Student: The target is a DUF1643 domain-containing protein from the Terrabacteria group, possibly just one domain of it, and the design is a 72-residue minibinder.

Target sequence: MVAAADFMVKGAQLSEDGVYRYELSRLWKSAPRDCWIMLNPSTADANVDDPTIRRCIDFSKRWGAGGIRVVNLFALRAVDPNTLRRHPDPIGAENDAAIARAVTLARLHGARVIAAWGSHVMTVHRGRHVRDLVGGPLQALGLTRGRHPRHPLYVRKDTQLVPYSPV

Starting binder: QWLSPSRRRFLEAARAALQRRLDRLARGDDGDDDDEDDDDRIRRYARRYGVPISDDEAEALAEVLGEELLAQ

This is the structural model for those sequences.
């Protein structure tokens, strides 16, 4: 294996029509990959990082991870989260399986599973569903007063993870 | 009640500060060290402009403004 000075393997799992992104992955060294559960994908794809993805990478690098997998409560690609409310299927048919697989892989390798989907009203029922789907412990970058897991862009760079209980 | 000139200026300054941080992150600025949560940043700006603000208000503004800026 030949390593480059700035080595990163990038991937994404999209639906055939590109409407859904079920997973985004970044790998930069041989170490466990953290799993991030966000609200929904934005413009990032296999080769382009948006500010949210860059922030997740930065956090996971600081924690010693070798990569990330990003999965979402809703797989529908949209810039405006209010689009999720209007769409007939914002979750996507393959999304529950993608979340479960990514979480299982992270736990198997002793990596972190981070809930970071924010406090949008759409998260109340779907967040509970995903929590039940994956079971076991989750972590968060802190909780809002409504006990929603905070988004990585809105917290300082040295934020410590806390246990997440969505009671 | 009424939105005072100080409160209006505070909101404009807070939004601009969040925008600048998000713009730096969007550029992939590796040296963009952010030592402050966005709700703490909003409280700091409220103090600077003499605008009283609760912790709940600061948290709500951080979320609302952040979502608006990300949706642009």
């Amino acid at each position: 294996m030949v390593a480059a000075a700035d080595f990163m393997v990038k991937g994404a799992q999209l639906s055939e029509d590109g409407v859904y992104r079920y997973e985004l992955s970044r790998l930069w060294k041989s170490a466990p990959r953290d799993c991030w559960i966000m609200l929904n994908p934005s413009t990032a794809d296999a080769n382009v990082d948006d500010p949210t993805i860059r922030r997740c990478i930065d956090f996971s690098k600081r924690w010693g991870a070798g990569g990330i997998r990003v999965v979402n409560l809703f797989a529908l690609r949209a810039v405006d989260p209010n689009t999720l409310r209007r769409h007939p299927d914002p979750i996507g048919a393959e999304n529950d399986a993608a979340i479960a697989r990514a979480v299982t892989l992270a736990r198997l390798h002793g990596a972190r599973v981070i809930a970071a989907w924010g406090s949008h009203v759409m998260t109340v029922h779907r967040g509970r569903h995903v929590r039940d789907l994956v079971g076991g412990p989750l972590q968060a970058l802190g909780l809002t007063r409504g006990r929603h897991p905070r988004h990585p862009l809105y917290v300082r760079k040295d934020t410590q993870l806390v246990p997440y209980s969505p009671v | 009640q009424w939105l005072s000139p100080s409160r209006r200026r505070f909101l404009e300054a807070a939004r601009a500060a969040l925008q600048r941080r998000l713009d730096r992150l969007a550029r992939g600025d590796d040296g963009d060290d952010d030592d402050e949560d966005d709700d703490d940043r909003i409280r700091r700006y409220a103090r600077r402009y003499g605008v009283p603000i609760s912790d709940d208000e600061a948290e709500a503004l951080a979320e609302v403004l952040g979502e608006e800026l990300l949706a642009q």

What is the site like?

Tutor: It combines helical residues, including P51, R54, R55 and P81, with loops around S119 and from T144 to T159. The starting binder has no reliable placement on the target. All structures and binding effects here are computed, and only experiments could confirm them.

Student: What does D39->M do in the binder's second helix?

Tutor: Computed binding goes down. A negative charge gives way to a nonpolar chain, but neither version docks reliably, so contacts cannot tell us why. We keep the starting design.

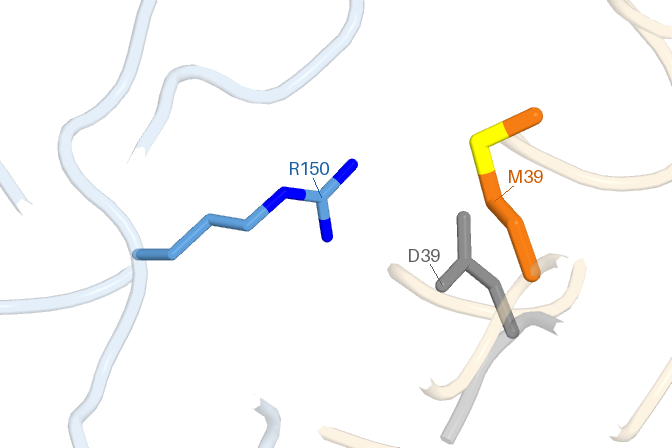
D39->M is shown near target R150, with the old side chain gray, the new one orange and target residues blue. Each close-up shows one of several predicted models, with close polar atoms joined by dashes; the discussion ignores those that don't recur across predictions.

Student: And E36->R, in the binder's acidic loop?

Tutor: Predicted binding is essentially unchanged. Even with the charge reversed, the binder's position remains uncertain, and the substitution is not kept.

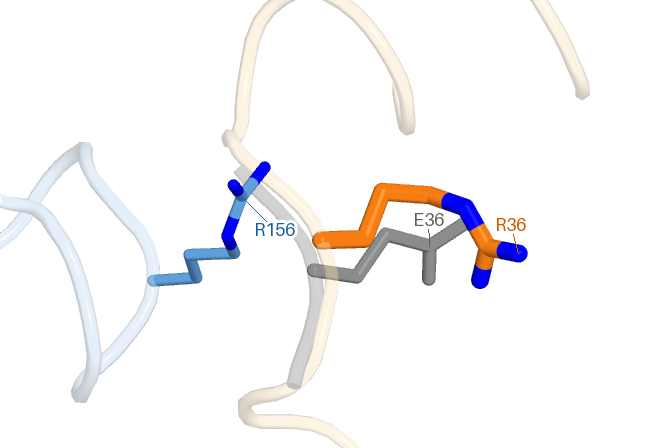
E36->R is shown with target R156.

Student: What about E59->L together with G66->L, in the third helix?

Tutor: This candidate underperforms the start in silico. It loses an acid and gains nonpolar bulk, but with no dependable pose and both substitutions made together, neither can be singled out.

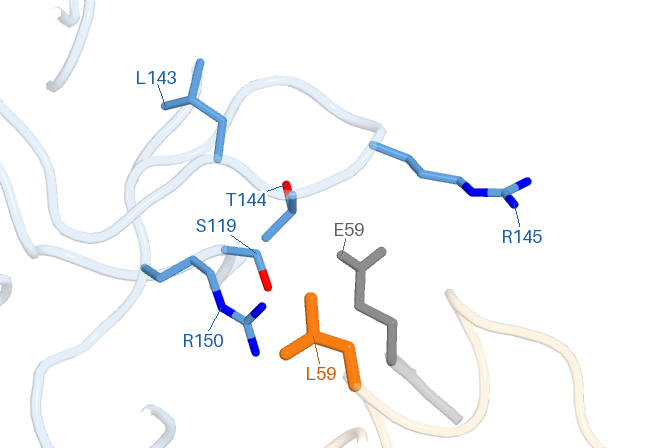
E59->L is shown with target S119, T144, R145 and R150.

Student: How does D34->G fare in the loop?

Tutor: It is expected to reduce affinity. Glycine removes a charge and loosens the backbone. Either could matter, though there is still no settled interface to inspect.

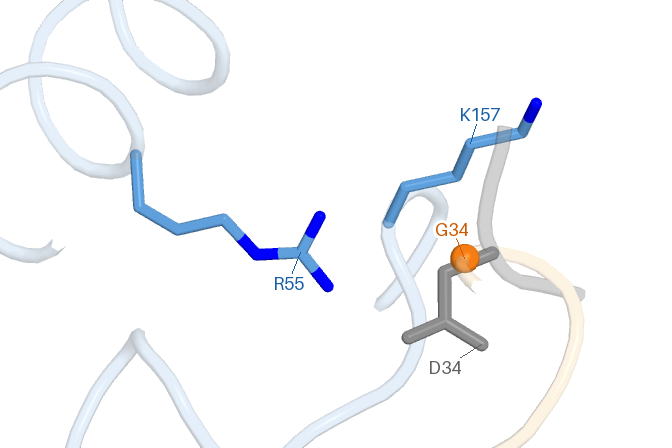
D34->G is shown with target R55 and K157.

Student: And A71->S, near the end of the third helix?

Tutor: Computed binding stays about level. Adding a hydroxyl leaves the docking unresolved, and the start remains the best design so far.

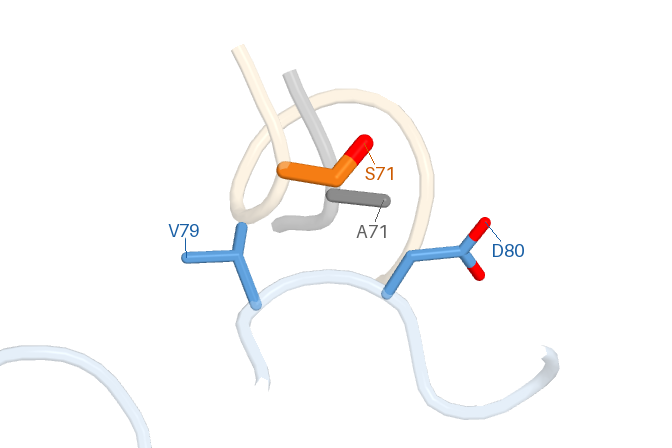
A71->S is shown with target V79 and D80.

Student: What happens with L25->F in the first helix?

Tutor: The candidate is predicted to bind more tightly, and a credible pose emerges. F25 rests against target P51, R54, R55 and L153, while its backbone hydrogen-bonds to R54. Proline, leucine and the hydrocarbon stems of arginines offer a nonpolar surface, which the ring plausibly covers better than leucine does in this design. This becomes the best design so far.

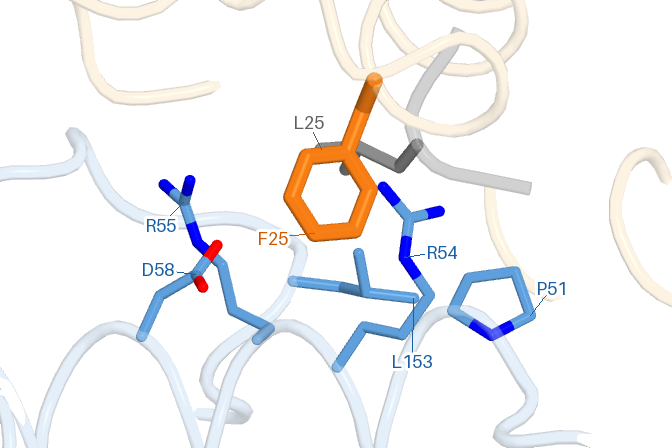
L25->F is shown with target P51, R54, R55 and L153.

Student: With F25 in place, what does D55->E do in the third helix?

Tutor: It makes no appreciable difference to predicted affinity. Both acids lie against target R145 and form a salt bridge with it, so the extra length seems to add nothing. The binder keeps D55.

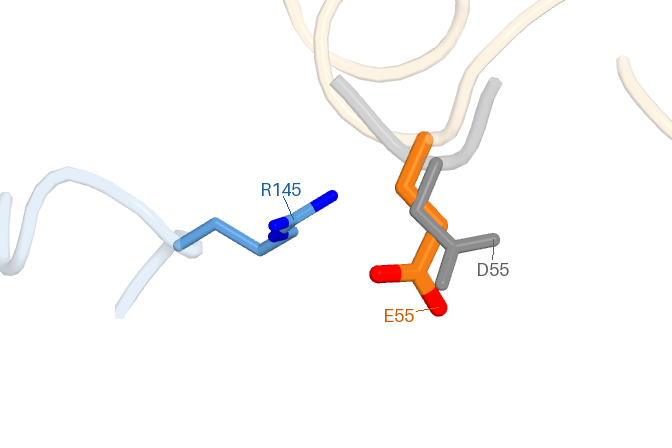
D55->E is shown with target R145.

Student: And E67->R, farther along that helix?

Tutor: The two designs perform about equally in silico. Position 67 hydrogen-bonds to target Y154 through its backbone, which either residue can do. Arginine adds contact with target P81, but the backbone bond from binder F25 to target R54 disappears, perhaps offsetting it. E67 stays.

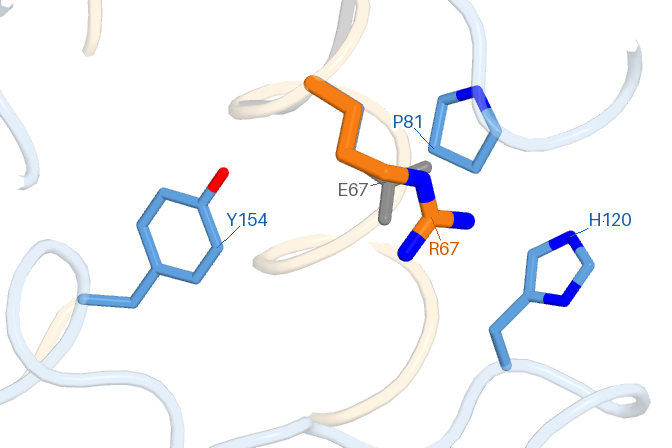
E67->R is shown with target P81, H120 and Y154.

Student: What about G28->V, in the loop after the first helix?

Tutor: That is a predicted loss. Glycine only grazes target R54, and valine makes no consistent contact with the target. So faint a contact explains little; the loop may need a backbone shape that comes easily to glycine but not to branched valine. G28 is retained.

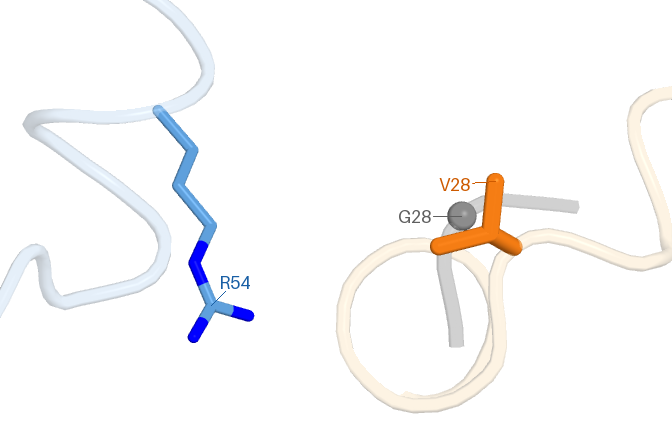
G28->V is shown with target R54.

Student: How does the loop substitution E36->W turn out?

Tutor: Computed binding drops sharply. E36 only brushes target R156, yet with tryptophan the binder no longer has a reliable pose. The contacts do not account for this. Arginine made little difference here earlier, so bulk may matter more than charge, but that comparison involved designs with no settled interface. We keep E36.

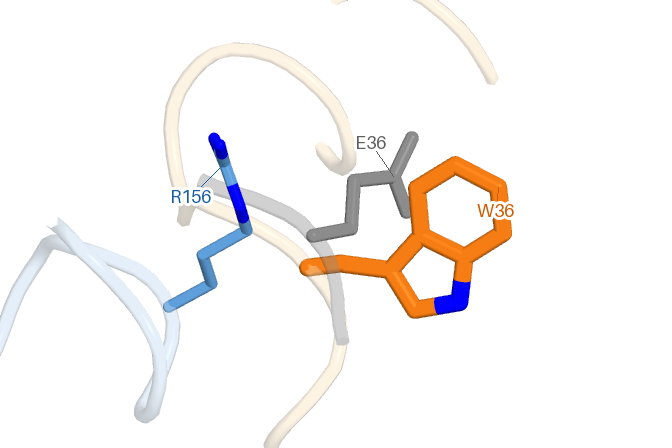
E36->W is shown with target R156.

Student: What does A62->P do within the third helix?

Tutor: It is expected to enhance affinity. Alanine hardly reaches target Y154, whereas proline sits against it. Binder L18 also gains contact with Y154, while binder L70 loses its contact with target L153. Proline often bends a helix, and here its ring and a small shift may fit the binder more snugly around the tyrosine. The best design so far now carries F25 and P62.

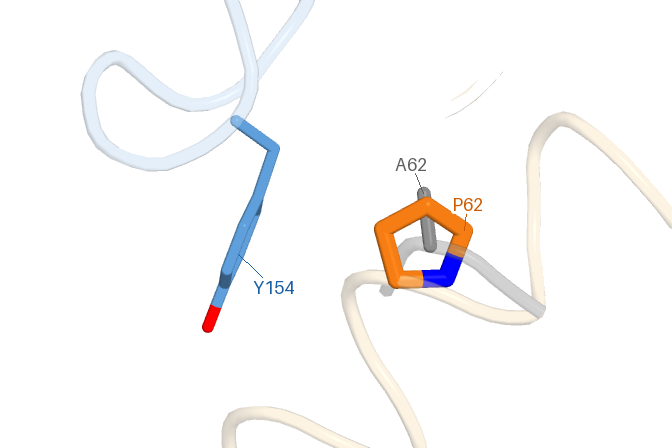
A62->P is shown with target Y154.

Student: And R21->H in the first helix?

Tutor: The candidate is predicted to bind much more weakly. Binder R21 hydrogen-bonds to the backbone of target L153, but also sits near the like charge of target R55. Histidine keeps the bond and relieves that repulsion, so the contacts do not explain the loss. Arginine's reach or its charge may matter, and it stays.

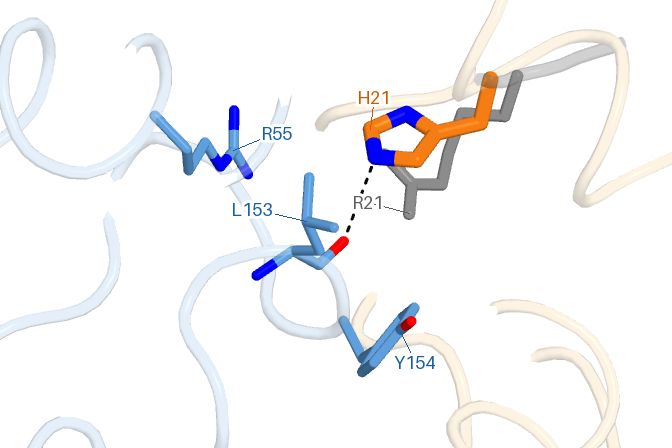
R21->H is shown with target R55, L153 and Y154.

Student: What about pairing R21->I with D55->Y?

Tutor: The predicted loss is large, and the docking becomes uncertain. Isoleucine's side chain cannot make R21's hydrogen bond to the target backbone, and tyrosine cannot make D55's salt bridge with target R145. Either substitution could be responsible, and neither is kept.

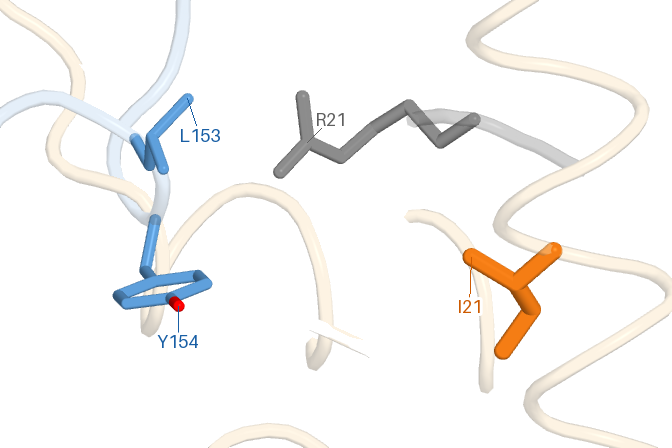
R21->I, laid onto the earlier design's pose, is shown with target L153 and Y154.

Student: How does E59->K fare in the third helix?

Tutor: It badly underperforms in silico, with no trustworthy pose left. Binder E59 lies against target T144, hydrogen-bonds to the backbone of R145 and forms a salt bridge with R150. Lysine would bring a positive charge among those arginines. A need for an acid here would also fit the earlier loss with E59->L, although G66->L accompanied it. E59 remains.

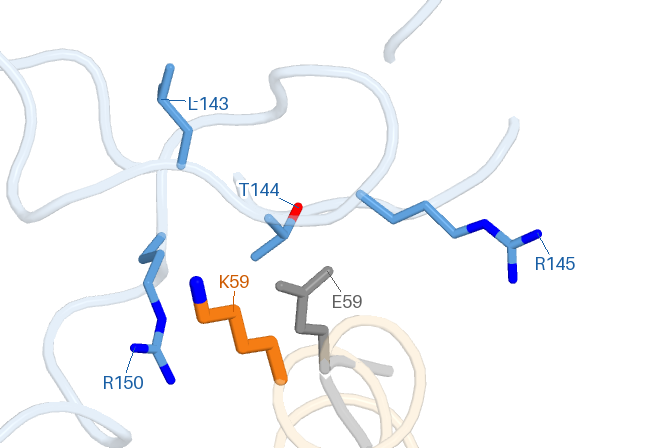
E59->K is shown with target T144, R145 and R150.

Student: And R21->M combined with F25->W?

Tutor: Computed binding falls steeply, and the binder loses its defined placement. Methionine lacks arginine's hydrogen-bonding group, and tryptophan may be too large for the patch around target P51 and L153. Since replacing R21 alone was already costly, we cannot blame tryptophan specifically. Both are dropped.

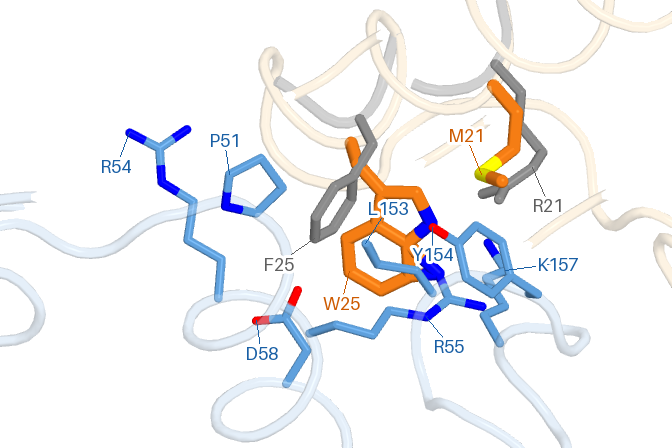
F25->W and R21->M are shown with target P51, R54, R55, L153 and Y154.

Student: What happens with D35->W in the loop?

Tutor: It is expected to reduce affinity greatly. D35 has only a glancing contact with target R156, yet the tryptophan candidate fails to dock convincingly. As at position 36, a large aromatic residue may disturb how the acidic loop lies against a basic surface. D35 stays.

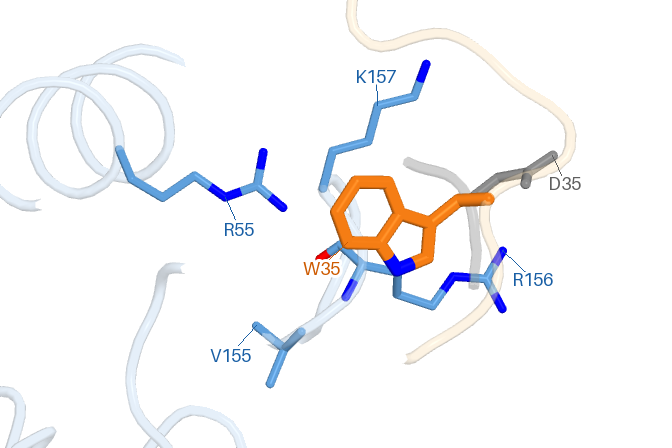
D35->W, laid onto the earlier design's pose, is shown with target R55, R156 and K157.

Student: And D55->N in the third helix?

Tutor: Predicted affinity holds about steady. Asparagine still rests against target R145 but has no charge for the salt bridge. Together with the glutamate result, this suggests that the contact is tolerant and the bridge dispensable. The best design so far is unchanged.

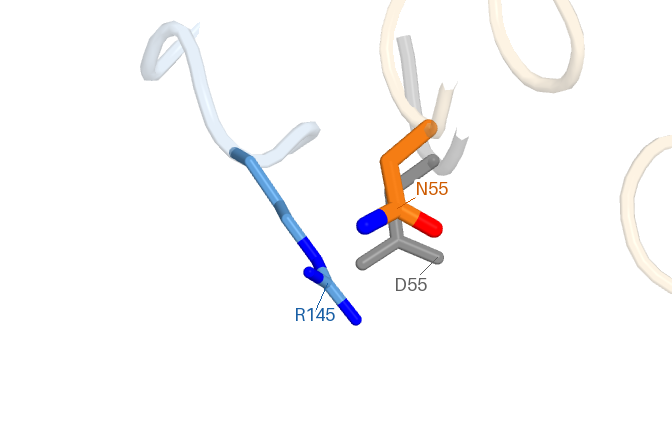
D55->N is shown with target R145.

Student: What do F25->I in the first helix and D38->M in the second do together?

Tutor: Computed binding goes up, and both are kept. I25 retains contact with target P51, R55 and L153, but gives up the contact and backbone bond with R54. M38, like the aspartate, lies against target Y154 and shares a backbone-to-backbone hydrogen bond with it; its nonpolar chain may suit the ring better. Elsewhere, binder R21 moves its hydrogen bond from the backbone of target L153 to that of V155, binder L22 meets target L153, and binder L70 meets target P51. The interface seems to resettle, and neither substitution can claim the gain alone.

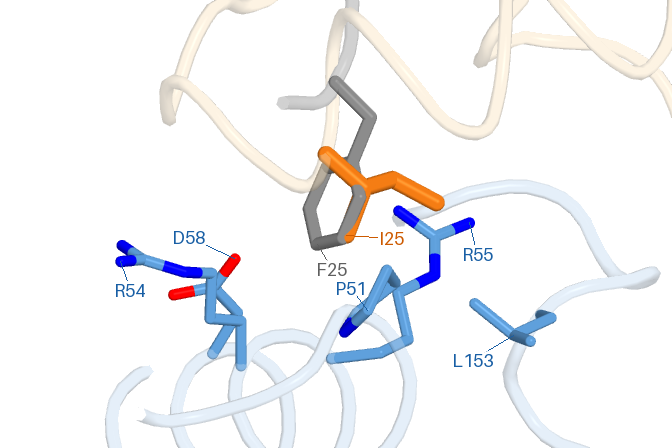
F25->I is shown with target P51, R54, R55 and L153.

Student: Which design comes out best overall?

Tutor: That last candidate, which differs from the start by L25->I, D38->M and A62->P. It has a confidently modelled interface and is predicted to bind far more tightly than the start.

Final binder: QWLSPSRRRFLEAARAALQRRLDRIARGDDGDDDDEDMDDRIRRYARRYGVPISDDEAEALPEVLGEELLAQ

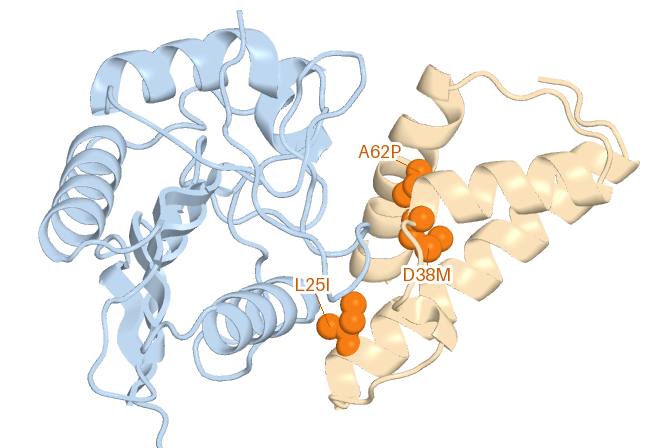
The final complex is shown with the target pale blue, the binder pale orange and the side chains that differ from the start as orange spheres.

Student: So what does this target want from a binder?

Tutor: The predictions favor a nonpolar center with polar partners around it. Binder L18, M38 and P62 gather around target Y154, while L22, I25 and L70 cover the patch formed by target P51 and L153. Position 25 accommodates phenylalanine, or isoleucine alongside M38, and position 62 does better with proline than alanine.

Around that center, the modelled interface pairs acids with the target's arginines: binder D34 with R55, D37 with R150 and R156, and D39 with R150. Binder E63 hydrogen-bonds to target S119, and E59 to the backbone of R145, though E59's salt bridge is absent from the final model. Position 21 favors arginine despite the nearby positive charge. Positions 55 and 67 look more forgiving.

The predictions argue against replacing R21, putting lysine at 59, stripping the acids from 34 or 39, and introducing valine at 28 or tryptophan at 35 or 36. Even loop residues that scarcely meet the target can be costly to change.